User: What surface does this 90-residue minibinder cover on its target, a carboxypeptidase regulatory-like domain-containing protein from Planctomycetia?

Target: MSIPRQLYAAATTLTLAALFSPLGCSSHPAVAPVSGKVTLDGEPLRFGSVMFQAVSGGQPATGTIQQDGTFSLSTFSSDDGAIVGQHRVRVVCYNSQDPSRPEASGPAGDSLGQLLIPEKYTSLGASGLTADVPADGLSGHQIALESGKAGRR

Starting binder: DNNENEDILVSFLFQPIPVTAEYKGGKHFVKILGQKFEVRLSYSTLARFAELYPRFLKWELSEEEEKDFLKVNDKIWFILQRLDRRIKAQ

Structure prediction before any mutation:
């Protein structure tokens, strides 16, 4: 094995870039705009990220949750939405994502910090969250998370 | 060990952005647009992430593999969000 570390890192970097690189003139599945809002126990979730993964497969759509709980999705280019069809959905909200908070004390690098929502919502399979993205777009999609401390069993 | 600086080209969200990488004391640091980040992703972790990615796109990962993949994915996304905040704060 004599692959230089620069070549190995470059190959890994190109693979990571595929998650967020725009596709030029090449074809991709049809996408449609997607926006919505996330709540936790009825209150807007003020930061975090949402991911939609089409049941048919393909590149996931991701969006940042704004301070009012709203999000919009990007898959192949900015705000192009998500692949048309049925999706499994996940949400993450780590304390390190809070924009009002200074960076974590000490020399934390890429630490995610503490998860602020139930762990099941971070799983595409276990979250119980889905969405249907129609060809003309999905606006106002509601994602209502429950902490479990609200007394529900 | 080697303390050599290595350049790593990283394409982030929507545009390629060149980065400078440094491996020092068993830790990776990246510098992106003048901003330095400690990265806890080893070459072997990134290689596994790259191996899992095509299978993730096809729903072919086990539950454990998907959890591992998504944790790396979240760390990458988190770095991009922190970069965006630092740039906007300037």
């Amino acid at each position: 094995m004599s692959i230089p570390r620069q070549l190995y890192a470059a190959a890994t970097t190109l693979t990571l870039a595929a998650l967020f690189s725009p596709l030029g003139c090449s074809s991709h599945p049809a996408v449609a705009p997607v926006s919505g809002k996330v709540t936790l126990d009825g209150e807007p979730l003020r930061f975090g990220s949402v991911m939609f993964q089409a049941v048919s497969g393909g590149q996931p759509a991701t969006g940042t949750i704004q301070q009012d709980g709203t999000f919009s999705l990007s898959t192949f280019s900015s705000d192009d939405g998500a692949i048309v069809g049925q999706h499994r959905v996940r949400v993450v909200c780590y304390n390190s994502q809070d924009p009002s908070r200074p960076e974590a004390s000490g020399p934390a690098g890429d630490s995610l910090g503490q998860l602020l929502i139930p762990e099941k919502y971070t799983s595409l399979g276990a979250s119980g969250l889905t969405a249907d993205v129609p060809a003309d777009g999905l606006s106002g999609h509601q994602i209502a998370l429950e902490s479990g401390k609200a007394g529900r069993r | 060990d080697n303390n050599e600086n290595e350049d790593i080209l990283v394409s982030f969200l929507f545009q390629p952005i060149p980065v400078t990488a440094e491996y020092k004391g068993g830790k990776h640091f990246v510098k992106i647009l003048g901003q330095k980040f400690e990265v806890r992703l080893s070459y072997s972790t990134l290689a596994r992430f790259a191996e899992l990615y095509p299978r993730f796109l096809k729903w072919e990962l086990s539950e454990e593999e998907e959890k591992d993949f998504l944790k790396v994915n979240d760390k990458i996304w988190f770095i991009l969000q922190r970069l965006d905040r630092r740039i906007k704060a300037q």

Advisor: It covers a set of strands and their flanking loops. Two binder helices lie against hydrophobic target residues, including Met51, Pro60, Leu112 and Leu124, and charged ones, including Arg90 and Glu103. A binder loop meets the target loop around Asp110. All structures and binding outcomes here are computed, not measured.

User: Taking this binder as the baseline, does Phe49→Ile + Phe56→Ala undermine what it does well?

Advisor: Yes, predicted binding weakens. Binder position 49 has no steady target contact either way, but Phe56 rests against target Gln53, Pro60 and Leu124, and alanine loses all of these as the pose shifts. That missing ring is the likelier cause, though the changes come together.

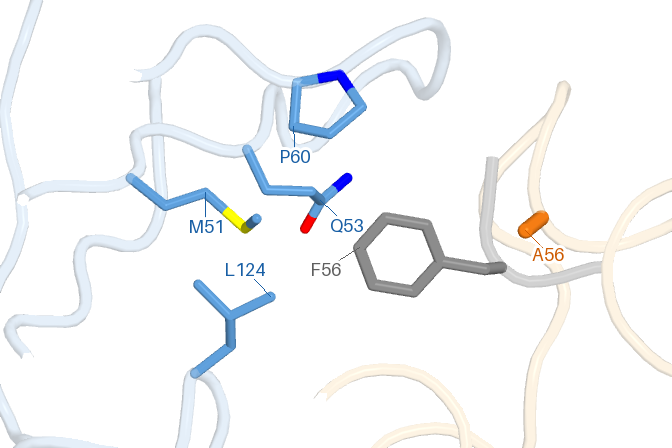
Phe56→Ala near target Gln53, Pro60 and Leu124, with the old side chain gray, the new one orange and target residues blue. Dashes in these pictures mark polar contacts in a single prediction; a bond that most other predictions lack is treated as absent in the text.

User: Would Tyr43→Trp + Arg85→Gln make binding worse or better?

Advisor: Neither, as modelled. The larger tryptophan reaches target Leu7 and Tyr8, where tyrosine has no stable partner. Binder position 85 only grazes the target before and after. The pose shifts without a net gain, so the baseline stays.

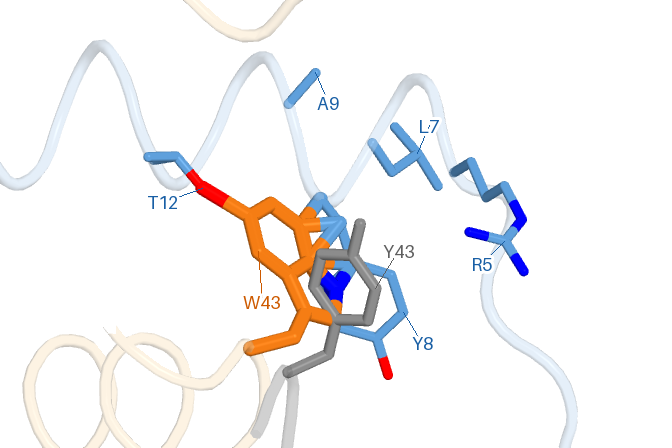
Tyr43→Trp beside target Arg5, Leu7 and Tyr8.

User: Is Glu38→Tyr bad news for binding?

Advisor: No, the prediction is neither good nor bad. A backbone hydrogen bond to target Asp110 gives way to packing against target Pro107 in a shifted pose. This may be an even trade, and the change is not kept.

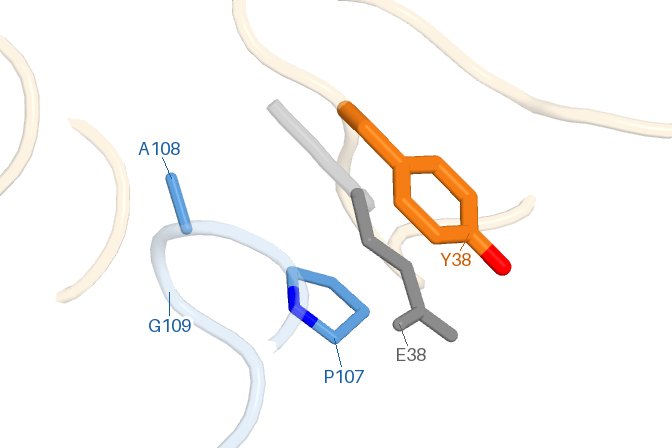
Glu38→Tyr beside target Pro107, Ala108 and Gly109.

User: Does Pro16→Gly undermine the baseline?

Advisor: No, it builds on it in the predictions and becomes the new baseline. Neither residue holds a steady target contact. The binder repositions: its Phe14 leaves target Ser74, Ser77 and Ser78, while its Arg40 and Ile79 meet target Pro107 and Gly109, respectively. Replacing rigid proline with flexible glycine may let the binder settle more favorably.

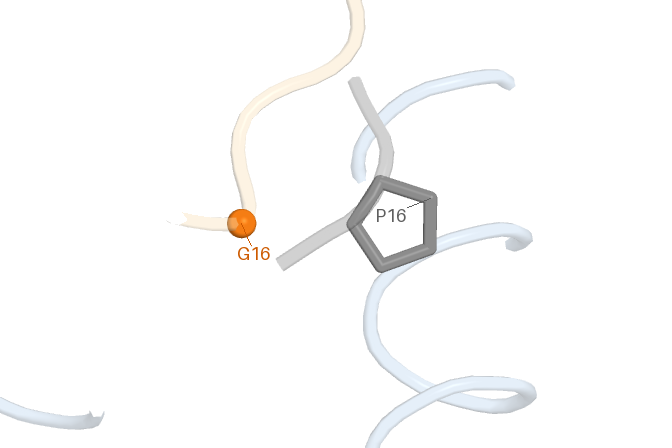
Pro16→Gly, with the old binder laid onto the new pose and no target residue close enough to draw.

User: Would Tyr53→Leu make this binder worse or better?

Advisor: Neither, by prediction. Tyrosine only brushes target Gln59 and Pro60, so there may be little to lose when the shorter leucine falls out of reach. Binder Ile79 also leaves target Gly109. The baseline keeps Tyr53.

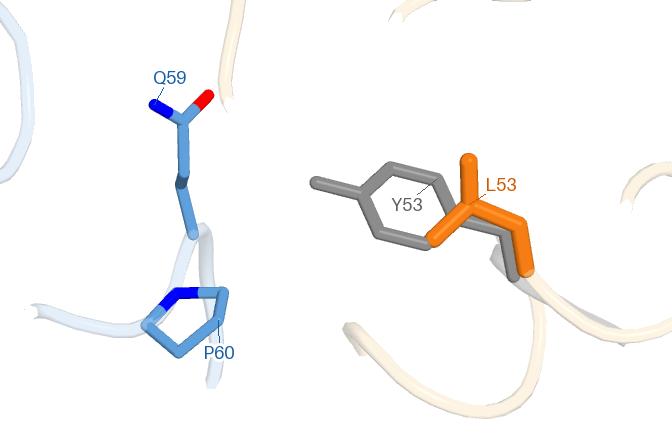
Tyr53→Leu near target Gln59 and Pro60.

User: Is Gly16→Ile + Glu66→Leu bad news?

Advisor: Yes, this mutant is predicted to bind worse and is dropped. Isoleucine gains contact with target Phe20, and binder position 66 stays against target Leu124. However, the pose shifts, breaking binder Trp59's hydrogen bond to target Val55 and binder Lys67's salt bridge to target Glu119. Either lost flexibility or lost charge could be responsible.

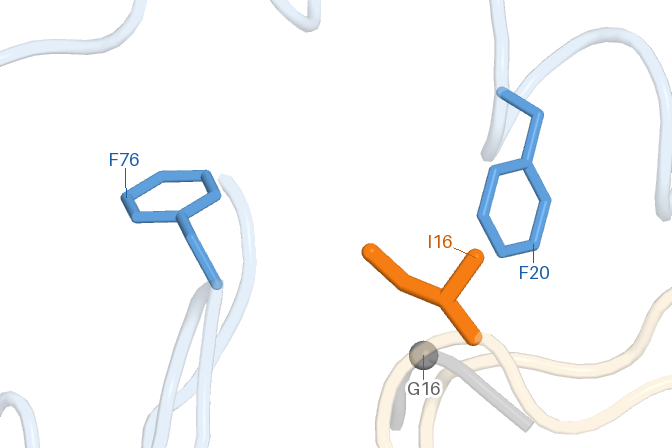
Gly16→Ile near target Phe20 and Phe76, with the old binder laid onto the new pose.

User: Does Leu57→Glu + Phe78→Ile undercut what the baseline does well?

Advisor: No, predicted binding improves, and both changes enter the baseline. Glutamate keeps leucine's backbone hydrogen bond to target Gly58 and adds packing and a hydrogen bond with target Gln59. The smaller isoleucine keeps target Gln97 and Leu112 while exchanging Tyr94 for Asp110. In the shifted pose, binder Gln15 and Arg40 gain hydrogen bonds to the backbones of target Pro60 and Pro107, respectively. Neither change can take sole credit.

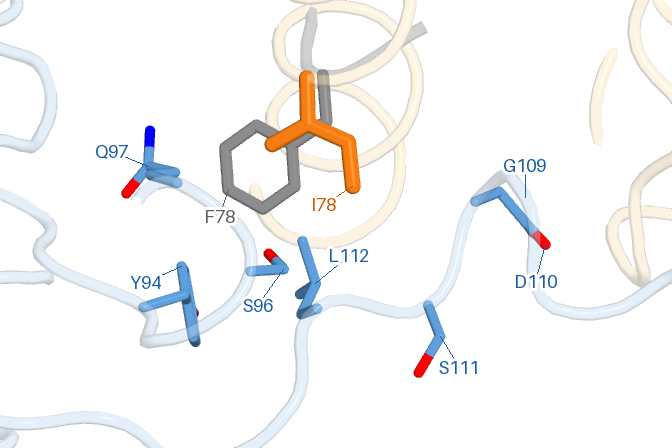
Phe78→Ile among target Tyr94, Gln97, Asp110 and Leu112.

User: Would Leu41→Glu + Gln81→Asn leave binding worse or better?

Advisor: Worse, as computed, so neither is kept. Binder position 41 retains its backbone hydrogen bond to target Asp110, but leucine's packing is replaced by a negative charge that probably repels the aspartate. Binder position 81 switches its hydrogen bond from target Gln97 to Thr64, and binder Gln15 loses its bond to target Pro60.

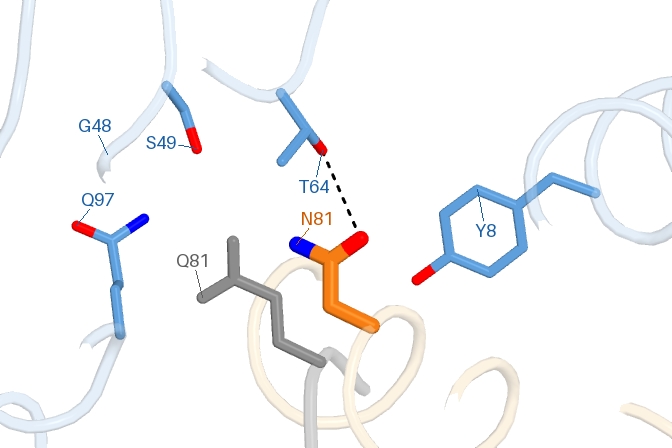
Gln81→Asn near target Ser49, Thr64 and Gln97.

User: Is Val39→Gln + Ile78→Phe bad news for the interface?

Advisor: Yes, expected binding falls, and the baseline stands. Valine nestles against target Asp110, which glutamine hardly reaches. Phenylalanine retains target Gln97 and Leu112 but loses Asp110. The pose shifts, and binder Arg40 loses its backbone bond to target Pro107. Compact side chains may fit this target loop better.

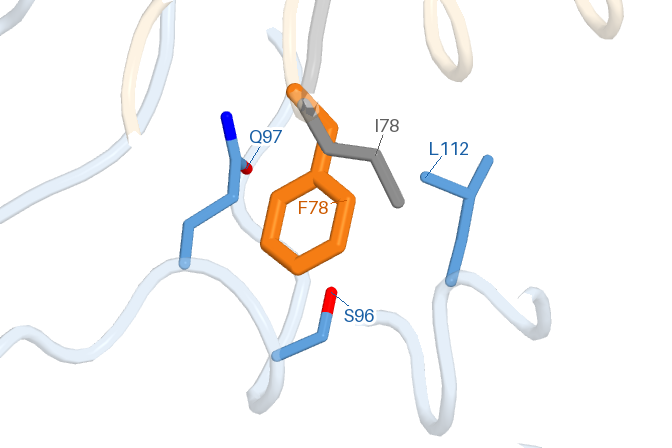
Ile78→Phe near target Ser96, Gln97 and Leu112, with the old binder laid onto the new pose.

User: Does Glu38→Arg + Asp74→Trp undermine the baseline?

Advisor: Yes, predicted binding is far worse, so both are discarded. Arginine loses glutamate's contacts with target Gly106 and Pro107. Tryptophan lies against target Ser49, Arg90 and Val92 but cannot replace aspartate's salt bridge to Arg90. Added bulk and a lost charge pair plausibly drive the accompanying pose shift, though neither change is isolated.

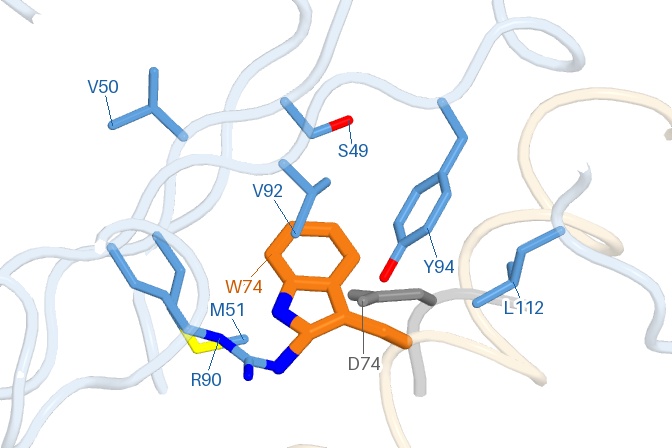
Asp74→Trp among target Ser49, Arg90, Val92 and Tyr94.

User: Would Val39→Glu alone make binding worse or better?

Advisor: Worse in the model, so valine stays. Its packing against target Asp110 is replaced by a glancing contact with target Ala108. The pose shifts, and binder Arg40 gains a salt bridge to Asp110 but loses its backbone bond to target Pro107. Neutral glutamine also loses the packing, so length and polarity may matter alongside repulsion.

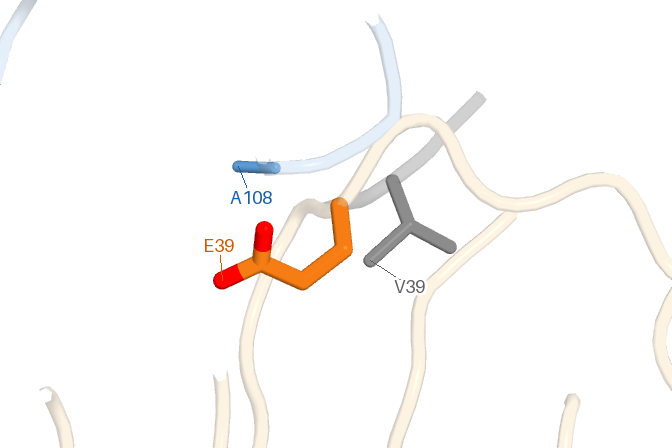
Val39→Glu near target Ala108, with the old binder laid onto the new pose.

User: Is Arg40→Ile + Leu41→Arg bad news?

Advisor: Yes, the predicted loss is large, and neither is kept. Binder position 40 loses its backbone hydrogen bonds to target Pro107 and Asp110. Position 41 loses its bond and packing with that aspartate, which the new arginine merely skims despite its opposite charge. The pose shifts, suggesting that this loop's shape matters more than simple charge matching.

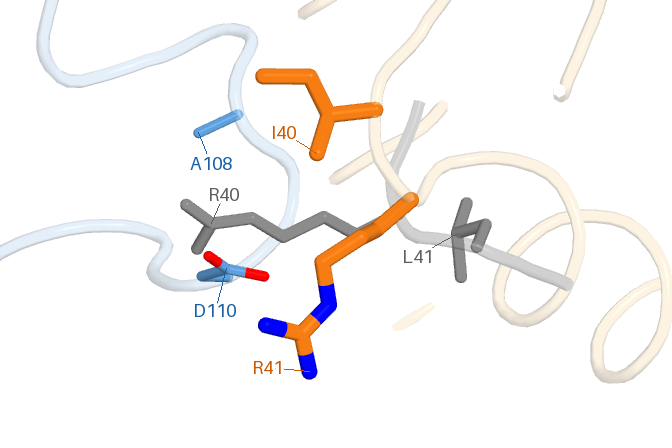
Arg40→Ile + Leu41→Arg near target Ala108 and Asp110, with the old binder laid onto the new pose.

User: Does Trp77→Thr + Gln81→Asn erode the baseline's binding?

Advisor: No, it is predicted to keep pace, though it is not adopted. The shorter side chains lose hydrogen bonds to target Ser49 and Gln97, so the contacts do not explain the tie. Tolerance of asparagine here points toward Leu41→Glu as the problem in that earlier pair.

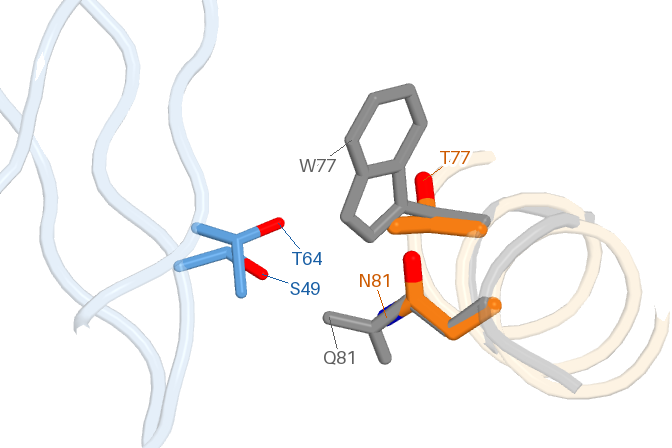
Trp77→Thr + Gln81→Asn near target Ser49 and Thr64, with the old binder laid onto the new pose.

User: Would Gln15→Ser + Glu38→Ser make the binder worse or better?

Advisor: Worse, by prediction, leaving the baseline unchanged. Binder position 15 loses packing with target Gln59 and its hydrogen bond to Pro60, while binder position 38 leaves target Gly106 and Pro107. Serine may be too short for these contacts. As the pose shifts, binder Arg40's backbone bonds to the target also break.

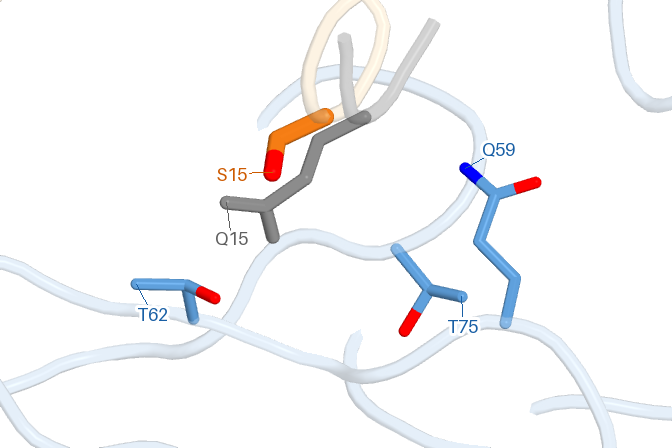
Gln15→Ser near target Gln59, Thr62 and Thr75, with the old binder laid onto the new pose.

User: Is Trp59→Leu + Trp77→Phe bad news for binding?

Advisor: No, the prediction is good news, and both are kept. Leucine rests against target Ser56 and Gly57, giving up tryptophan's contacts with Gln53, Ala54, Val55, Arg88 and Leu124. Phenylalanine loses the hydrogen bond to target Ser49 and only brushes Thr62. These losses do not explain the gain, which may come from the new pose: binder Leu13 now meets target Gln59 and Phe76, and binder Gln15 meets target Thr62.

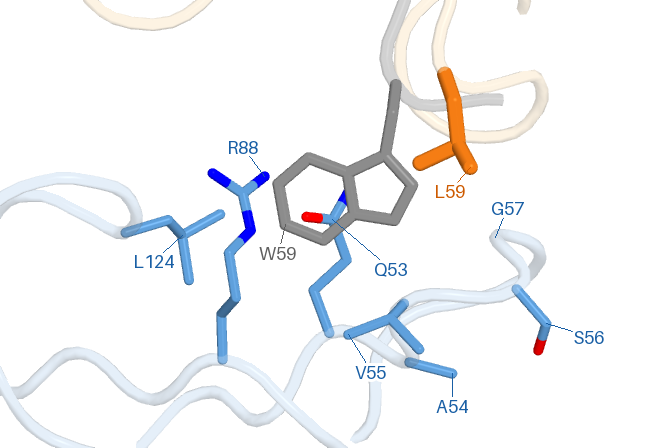
Trp59→Leu near target Val55, Ser56, Gly57 and Arg88.

User: Which design is best overall?

Advisor: The one carrying Pro16→Gly + Leu57→Glu + Trp59→Leu + Trp77→Phe + Phe78→Ile. It is predicted to bind far better than the start, with a confidently modelled interface.

Final binder: DNNENEDILVSFLFQGIPVTAEYKGGKHFVKILGQKFEVRLSYSTLARFAELYPRFEKLELSEEEEKDFLKVNDKIFIILQRLDRRIKAQ

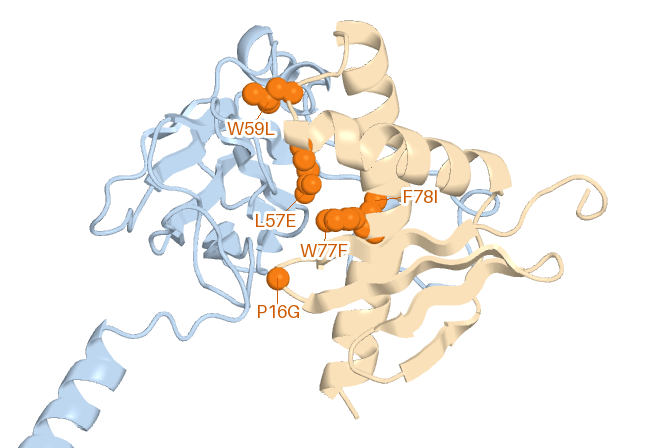
The final complex, with the target pale blue, the binder pale orange and side chains that differ from the start as orange spheres.

User: What does this target want from a binder?

Advisor: The predictions favor hydrophobic packing bordered by matched charges. Binder Phe56 supplies a ring for target Pro60 and Leu124, and binder Asp74 a small acid for target Arg90, though both are changed only in pairs. In the final model, binder Leu70 covers target Met51, and binder Ile78 meets target Tyr94 and Gln97. Binder Glu66 and Arg86 form salt bridges with target Arg88 and Glu103, respectively.

Around that core, the predictions favor a binder with flexible glycine at 16, long polar side chains at 15 and 57, and Val39, Arg40 and Leu41 retained near target Asp110. Leucine at 59 and phenylalanine at 77 together fare better than two tryptophans, while binder positions 43, 53, 81 and 85 show some tolerance.

The predictions disfavor mutants that put acids at binder positions 39 or 41, disrupt that loop's backbone bonds through changes at 40 and 41, cut Gln15 or Phe56 down to a small side chain, or place bulk where Asp74 meets target Arg90.